Client: The target is the putative fimbrial chaperone protein ElfD: MNVLNSRIFFITTLILGFFYCQLAWSANNAFEFSLQRMTYNEGSKSISIGLRNNEKKAYLVQASMRWLDESTGLQLIDKKENPPFILTPLLQKIEPEEYYEWVIKFTGSESTIPTDRESVYISQFRLIPSTSEETPNVQMNFIRALNFKVYYRPKSLEGIEIKDAEKKLSFSIDGNKIIAKNDSPIYLAFNTIKINGKEIELQELSKNVPPFGTQEYLFSNEKKITSIHWQILDEFMFPLDEKIKTVN

The starting minibinder is: MTIELTFDNEDFSNVTITIDLDNYTASVSSDYSNLFYEIFVEDGQLYVEIRYLEGDILFEYELTIIQLPDE

Backbone model:
Amino acid sequence: MNVLNSRIFFITTLILGFFYCQLAWSANNAFEFSLQRMTYNEGSKSISIGLRNNEKKAYLVQASMRWLDESTGLQLIDKKENPPFILTPLLQKIEPEEYYEWVIKFTGSESTIPTDRESVYISQFRLIPSTSEETPNVQMNFIRALNFKVYYRPKSLEGIEIKDAEKKLSFSIDGNKIIAKNDSPIYLAFNTIKINGKEIELQELSKNVPPFGTQEYLFSNEKKITSIHWQILDEFMFPLDEKIKTVN
Amino acid sequence: MTIELTFDNEDFSNVTITIDLDNYTASVSSDYSNLFYEIFVEDGQLYVEIRYLEGDILFEYELTIIQLPDE
């Protein structure tokens, strides 16, 4: 009895520290840049993103640009080329209560990137603690990563707002999935999707609907779809007004 | 033998990772509706990946669990 509880308390303290600090900074001034859609407008010098360490110990932050797997919303790990951005500095120590700001610069060629639609990438921040946690028979290593999508916006698309682009969104049904179609030139992200009044699995919401493309959203355990409700996230991660499609 | 990991502040005390060292498996229990997770074994190591979204921002937390030799 007591051996299990004492091991859990020690490890639990460190784990909860990580979780709590990540959630806490997302709601304040230190997170204003982190809560905004990261849009790089063509011709800009750079964009920036800031993080504050609200934990009681220092972290080494490893920052890098990654490719996005649009079919999962997760990073794409087997592509050898680098994305056409650089995120600097690559390694930065952040002390407790310290705020630090990274810079993202476009390094690609405008001649090789689409001019009629947005492109998307990931800025990834890996938080590396100085020590691992250990119990008598177990060693635990843990790494936390923050993934912010970065949208390249061609000059021709300057000034397009998500509230207008969502008007180009439509849905169709294919068996146990819905297919969202985006006839706009920018990426759309959902705050919620409800099928017959029931929210879909949250992991489905990590997927965006690409410009001039489609995205599939799975919904198990529903035999006949009669309604679809949804909300799109705006440029500040606030939900827009709920929309509805009645089916039949 | 099982190990139970919990988050230690009140806001996150309802996220529990239970590790079964006899079978080298794990499970995650959470009242948070914004969490999803994956559990797998690779190269003899047990992985627990917890993910959550805040707006369109993806947070990932990966635990690697290595069972040390008895001797």

Consultant: All structures and binding outcomes here are computed predictions, not experimental findings.

Client: Determine whether binding rises after the binder swaps Thr6Arg, Gly55Val and Tyr61Trp. Thr6 has no steady contact, Gly55 grazes target Leu233 and Met237, and Tyr61 rests on target Phe142 and Arg144.

Consultant: No, predicted binding stays flat. Val55 meets target Leu35 and Leu233, and Trp61 adds target Leu14. But the binder shifts, losing contacts with target Leu74 and Met237, so gains and losses may cancel.

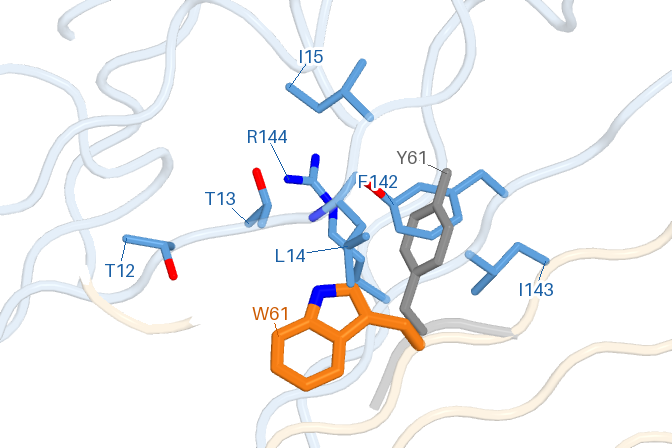
Tyr61Trp near target Leu14, Phe142 and Arg144, with the old side chain gray, the new orange and target residues blue. These views use one predicted model apiece and draw its polar contacts as dashes; the description keeps to bonds found in a majority of the models.

Client: Is the Tyr52Arg, Glu54Pro, Asp56His mutant a weaker or stronger partner? Tyr52 has no steady contact, and Glu54 touches target Ser26 and Leu35. Asp56 forms a salt bridge with target Lys149 and a hydrogen bond with target Tyr151.

Consultant: Far weaker, the model suggests, with no reliable pose. Histidine lacks the negative charge that suits the lysine, and proline restricts the backbone; either could contribute.

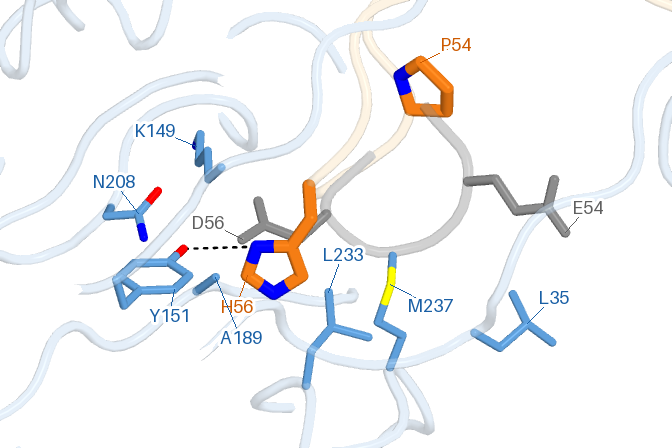
Asp56His and Glu54Pro near target Leu35, Lys149 and Tyr151.

Client: Do Phe7Tyr, Asp56Val and Ile65Leu make the binder stickier? Phe7 has no steady contact, Asp56 pairs with target Lys149, and Ile65 lies against target Met140.

Consultant: No, much less sticky in the prediction, and the binder cannot be placed confidently. The other swaps are conservative, so I suspect valine, which can form neither of Asp56's polar bonds.

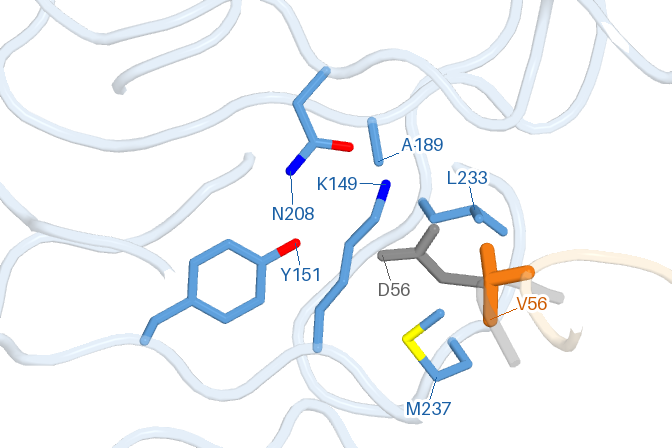
Asp56Val near target Lys149 and Tyr151.

Client: Do Asp11Glu, Tyr61Leu and Thr64Glu help or hurt? Asp11 has no steady contact, Tyr61 covers target Phe142 and Arg144, and Thr64 bonds backbone to backbone with target Asn141.

Consultant: Neither, as modelled. Leu61 keeps only Phe142, while the longer Glu11 forms a salt bridge with Arg144, perhaps compensating. Glu64 keeps the backbone bond, which needs no particular side chain.

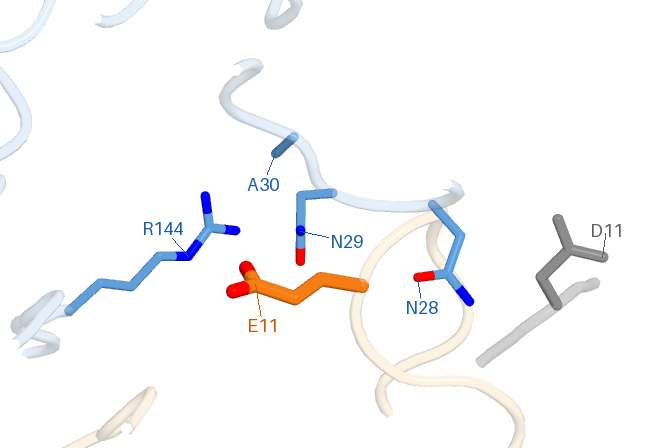
Asp11Glu near target Arg144, with the old binder laid onto the new pose.

Client: Could you check whether Leu53Tyr, Glu54Ala and Glu60His give a stronger partner than the running best? Leu53 touches target Leu205 and Ser206, and Glu54 target Ser26 and Leu35. Glu60 hydrogen-bonds to target Asn147 and the Ala145 backbone.

Consultant: No, a weaker one is predicted, with no dependable pose. Losing Glu60's bond to Asn147 may matter, but all three swaps alter contacting residues.

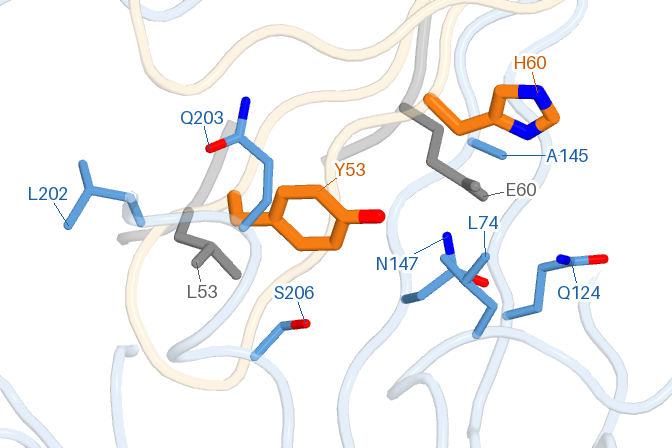
Glu60His and Leu53Tyr near target Ala145, Asn147 and Ser206.

Client: Determine whether binding rises after Asp56Ser, Glu62Asp and Leu63Val. Asp56 holds target Lys149 and Tyr151, Glu62 bonds to the target's Ile143 backbone, and Leu63 touches target Met140 and Phe142.

Consultant: No, computed binding falls. Ser56 only brushes Lys149, and the smaller Val63 loses Met140. Asp62 gains a salt bridge with target Arg126, apparently too little to compensate.

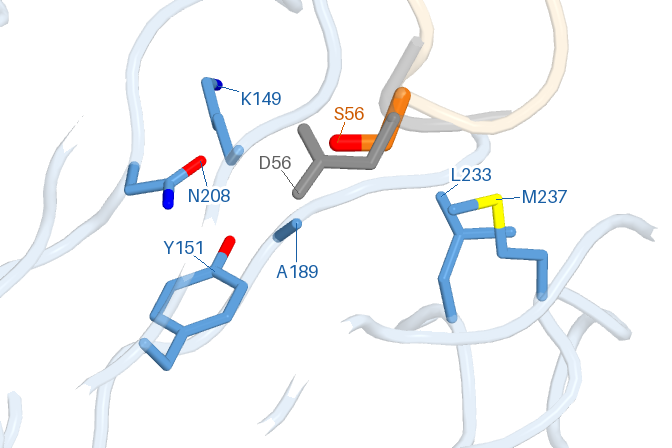
Asp56Ser near target Lys149, Tyr151 and Ala189.

Client: Is the Glu4Lys, Asn34His, Tyr52Asp mutant weaker or stronger? Asn34 grazes target Leu202; the others have no steady contact.

Consultant: Much weaker, the prediction indicates, and no convincing pose emerges. The old contacts don't explain this. Possibly a charge at position 52 unsettles the binder's own fold.

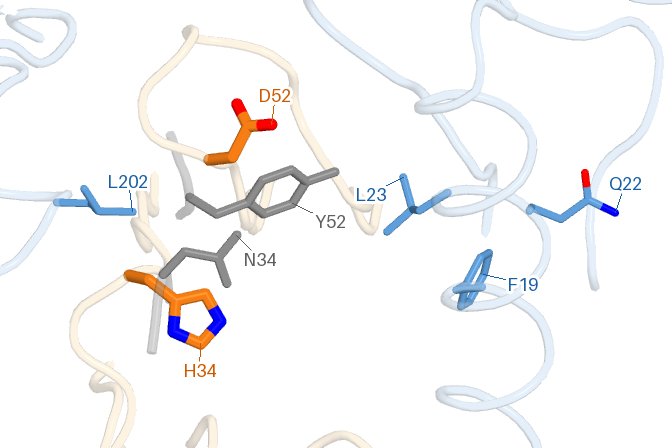
Asn34His and Tyr52Asp near target Phe19, Leu23 and Leu202.

Client: Do Phe7Tyr, Phe12Met and Asp56Leu make it stickier? Neither phenylalanine has a steady contact, while Asp56 bonds to target Lys149 and Tyr151.

Consultant: No, it is predicted to be less sticky. The binder shifts, and Leu56 lies against target Arg37, Leu233 and Met237. Greasy contact seems a poor substitute for aspartate's polar bonds.

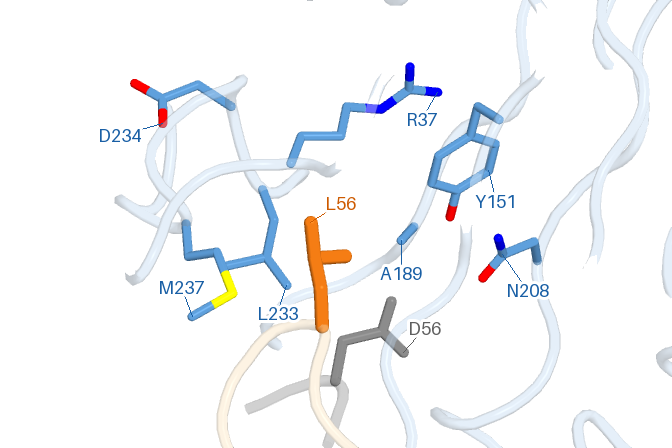
Asp56Leu near target Arg37, Leu233 and Met237.

Client: Do Thr2Ile, Phe12Ile and Ile66Val help or hurt? Only Ile66 has a steady contact, a backbone bond with target Gln139.

Consultant: Neither, by the model. Val66 keeps that bond and the new isoleucines find no steady partner, so there is little to change the outcome.

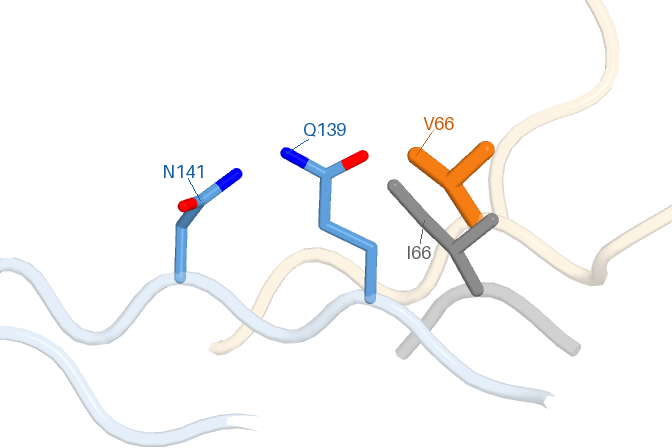
Ile66Val near target Gln139 and Asn141.

Client: Would Glu4Gly, Tyr52Phe and Leu53Trp give a stronger partner than the running best? Only Leu53 makes steady contact, with target Leu205 and Ser206.

Consultant: No, an equivalent one is expected. The binder shifts, and Trp53 trades Leu205 for target Gln203, so extra bulk brings no evident gain. Phe52 is tolerated, perhaps because it preserves the ring.

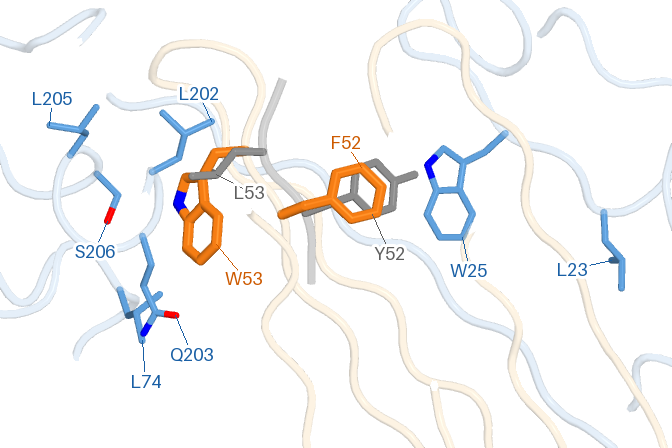
Leu53Trp and Tyr52Phe near target Gln203, Leu205 and Ser206.

Client: Determine whether binding rises after Phe36Ser, Glu54Thr and Thr64Gln. Phe36 touches target Leu202 and Gln203, Glu54 target Ser26 and Leu35, and Thr64 the target's Asn141 backbone.

Consultant: No, modelled binding stays flat. Ser36 keeps only Leu202 and Thr54 only Leu35. Gln64 adds a hydrogen bond to Asn141 and binder Leu53 reaches Leu202, possibly offsetting those losses.

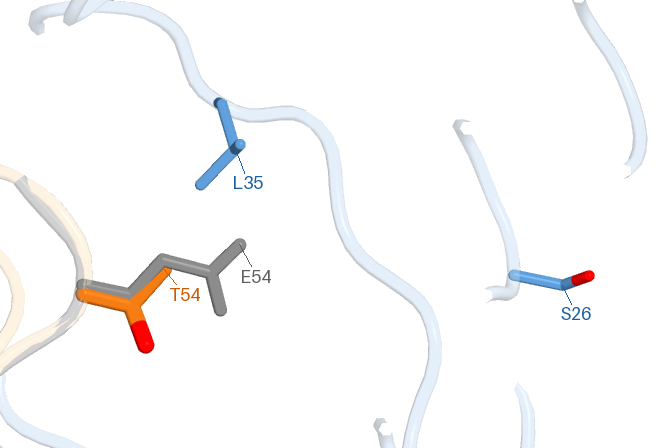
Glu54Thr near target Ser26 and Leu35.

Client: Is the Leu5Ile, Asp11Phe, Phe59Tyr mutant weaker or stronger? Leu5 touches target Met140, Asp11 nothing steadily, and Phe59 target Leu146.

Consultant: Stronger, it appears from the prediction, so it replaces the starting design as the running best. Ile5 keeps Met140, Phe11 skims target Asn28, and Tyr59 adds target Phe33. The pose shifts, bringing binder Tyr52 and Leu53 against target Leu202. Broader hydrophobic packing is a plausible reason, though no swap is tested alone.

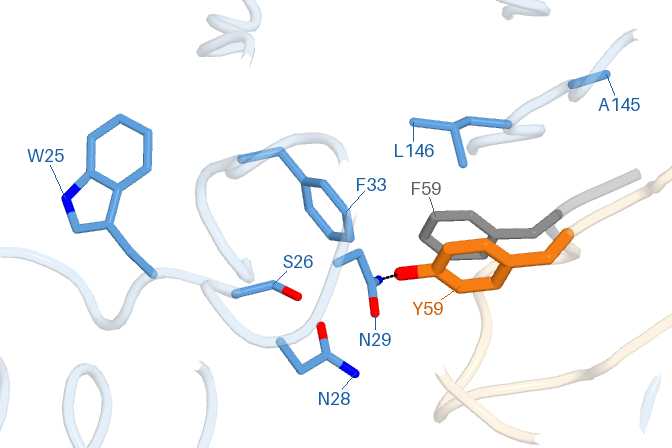
Phe59Tyr near target Phe33 and Leu146.

Client: Do Glu10Gly, Tyr61Leu and Leu63Ile make that design stickier? Glu10 touches target Asn28 and Asn29, Tyr61 target Phe142 and Arg144, and Leu63 just Phe142.

Consultant: No, about equally sticky in the model. Gly10 and Leu61 make only glancing contacts, while Ile63 keeps Phe142. Binder Ile5 gains Phe142, and binder Phe11 gains Arg144 and target Ala30, perhaps filling in.

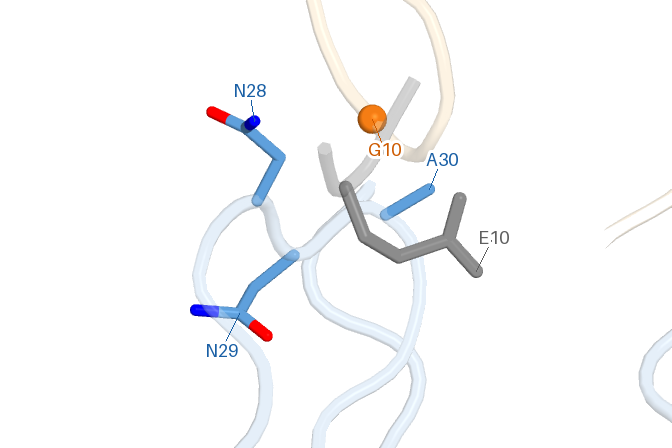
Glu10Gly near target Asn28, Asn29 and Ala30, with the old binder laid onto the new pose.

Client: Do Glu10Gln, Leu53Met and Leu68Met help or hurt? Glu10 touches target Asn28 and Asn29, Leu53 target Leu202, Leu205 and Ser206, and Leu68 target Asn137 and Val138.

Consultant: They hurt predicted binding. Gln10 hydrogen-bonds to Asn29 and Met68 adds target Gln139, but Met53 loses Leu202. That loss might matter, though the contacts give no clear explanation.

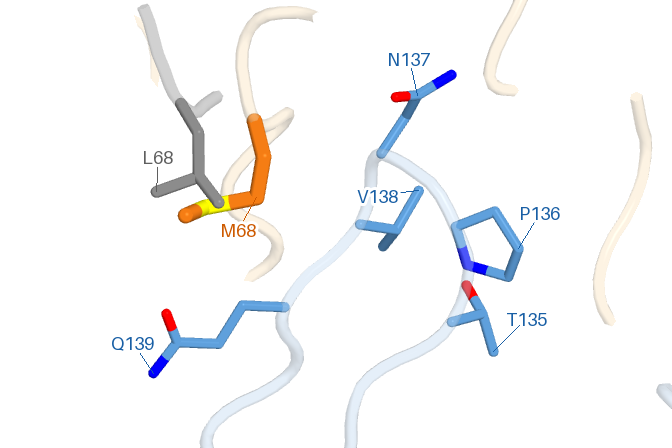
Leu68Met near target Asn137, Val138 and Gln139.

Client: Could you check whether Phe36Trp, Thr64Ser and Ile66Lys give a stronger partner than the running best? Phe36 touches target Gln203; Thr64 and Ile66 make backbone bonds with target Asn141 and Gln139.

Consultant: Yes, a stronger partner is predicted, and these swaps carry forward. Trp36 spans target Leu74, Gln203 and Ser206 and hydrogen-bonds to Gln203. Both backbone bonds persist, and Lys66 also leans on Gln139. Tryptophan's broad ring and hydrogen-bond donor may suit this partly polar patch, but the credit could be shared.

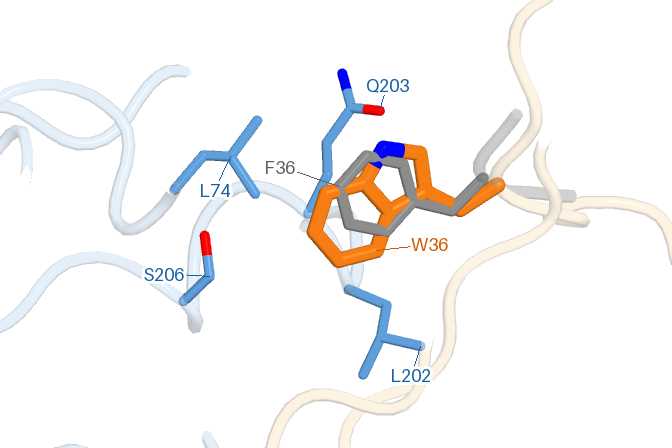
Phe36Trp near target Leu74, Gln203 and Ser206.

Client: Which design is best overall?

Consultant: The one combining Leu5Ile, Asp11Phe, Phe36Trp, Phe59Tyr, Thr64Ser and Ile66Lys, with a confident predicted interface and far better predicted binding than the start: MTIEITFDNEFFSNVTITIDLDNYTASVSSDYSNLWYEIFVEDGQLYVEIRYLEGDILYEYELSIKQLPDE

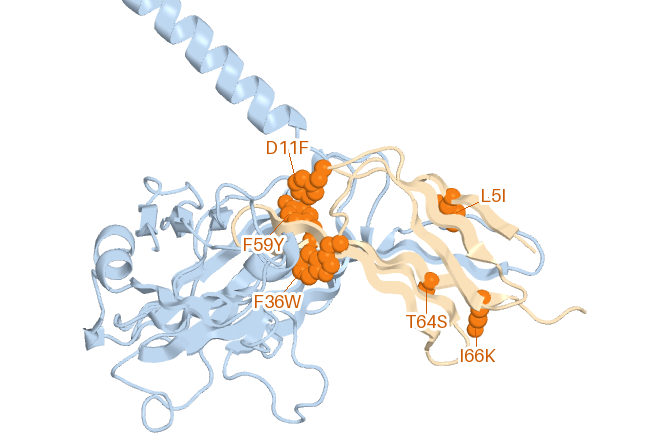
The final complex, with the target pale blue, the binder pale orange and changed side chains as orange spheres.

Client: What does this target want from a binder?

Consultant: The predictions favor an extended stretch, binder residues 58 to 68, pairing backbone to backbone with target Asn137 through Asn147. Along it, positions 64 and 66 accept varied side chains. Binder Ile57, Tyr59, Tyr61, Leu63 and Ile65 supply hydrophobic packing across target Phe148, Leu146, Phe142 and Met140, though leucine can serve at 61. Against the target's Leu202 to Ser206 helix, they favor tryptophan at binder position 36 and leucine at 53.

They also favor keeping binder Asp56 for target Lys149 and Tyr151, since every mutant replacing it fares worse. More tentatively, avoid a charge at binder position 52, shrinking Leu63 or losing Glu60's hydrogen bond. Because swaps always come in groups, each of these preferences remains an inference.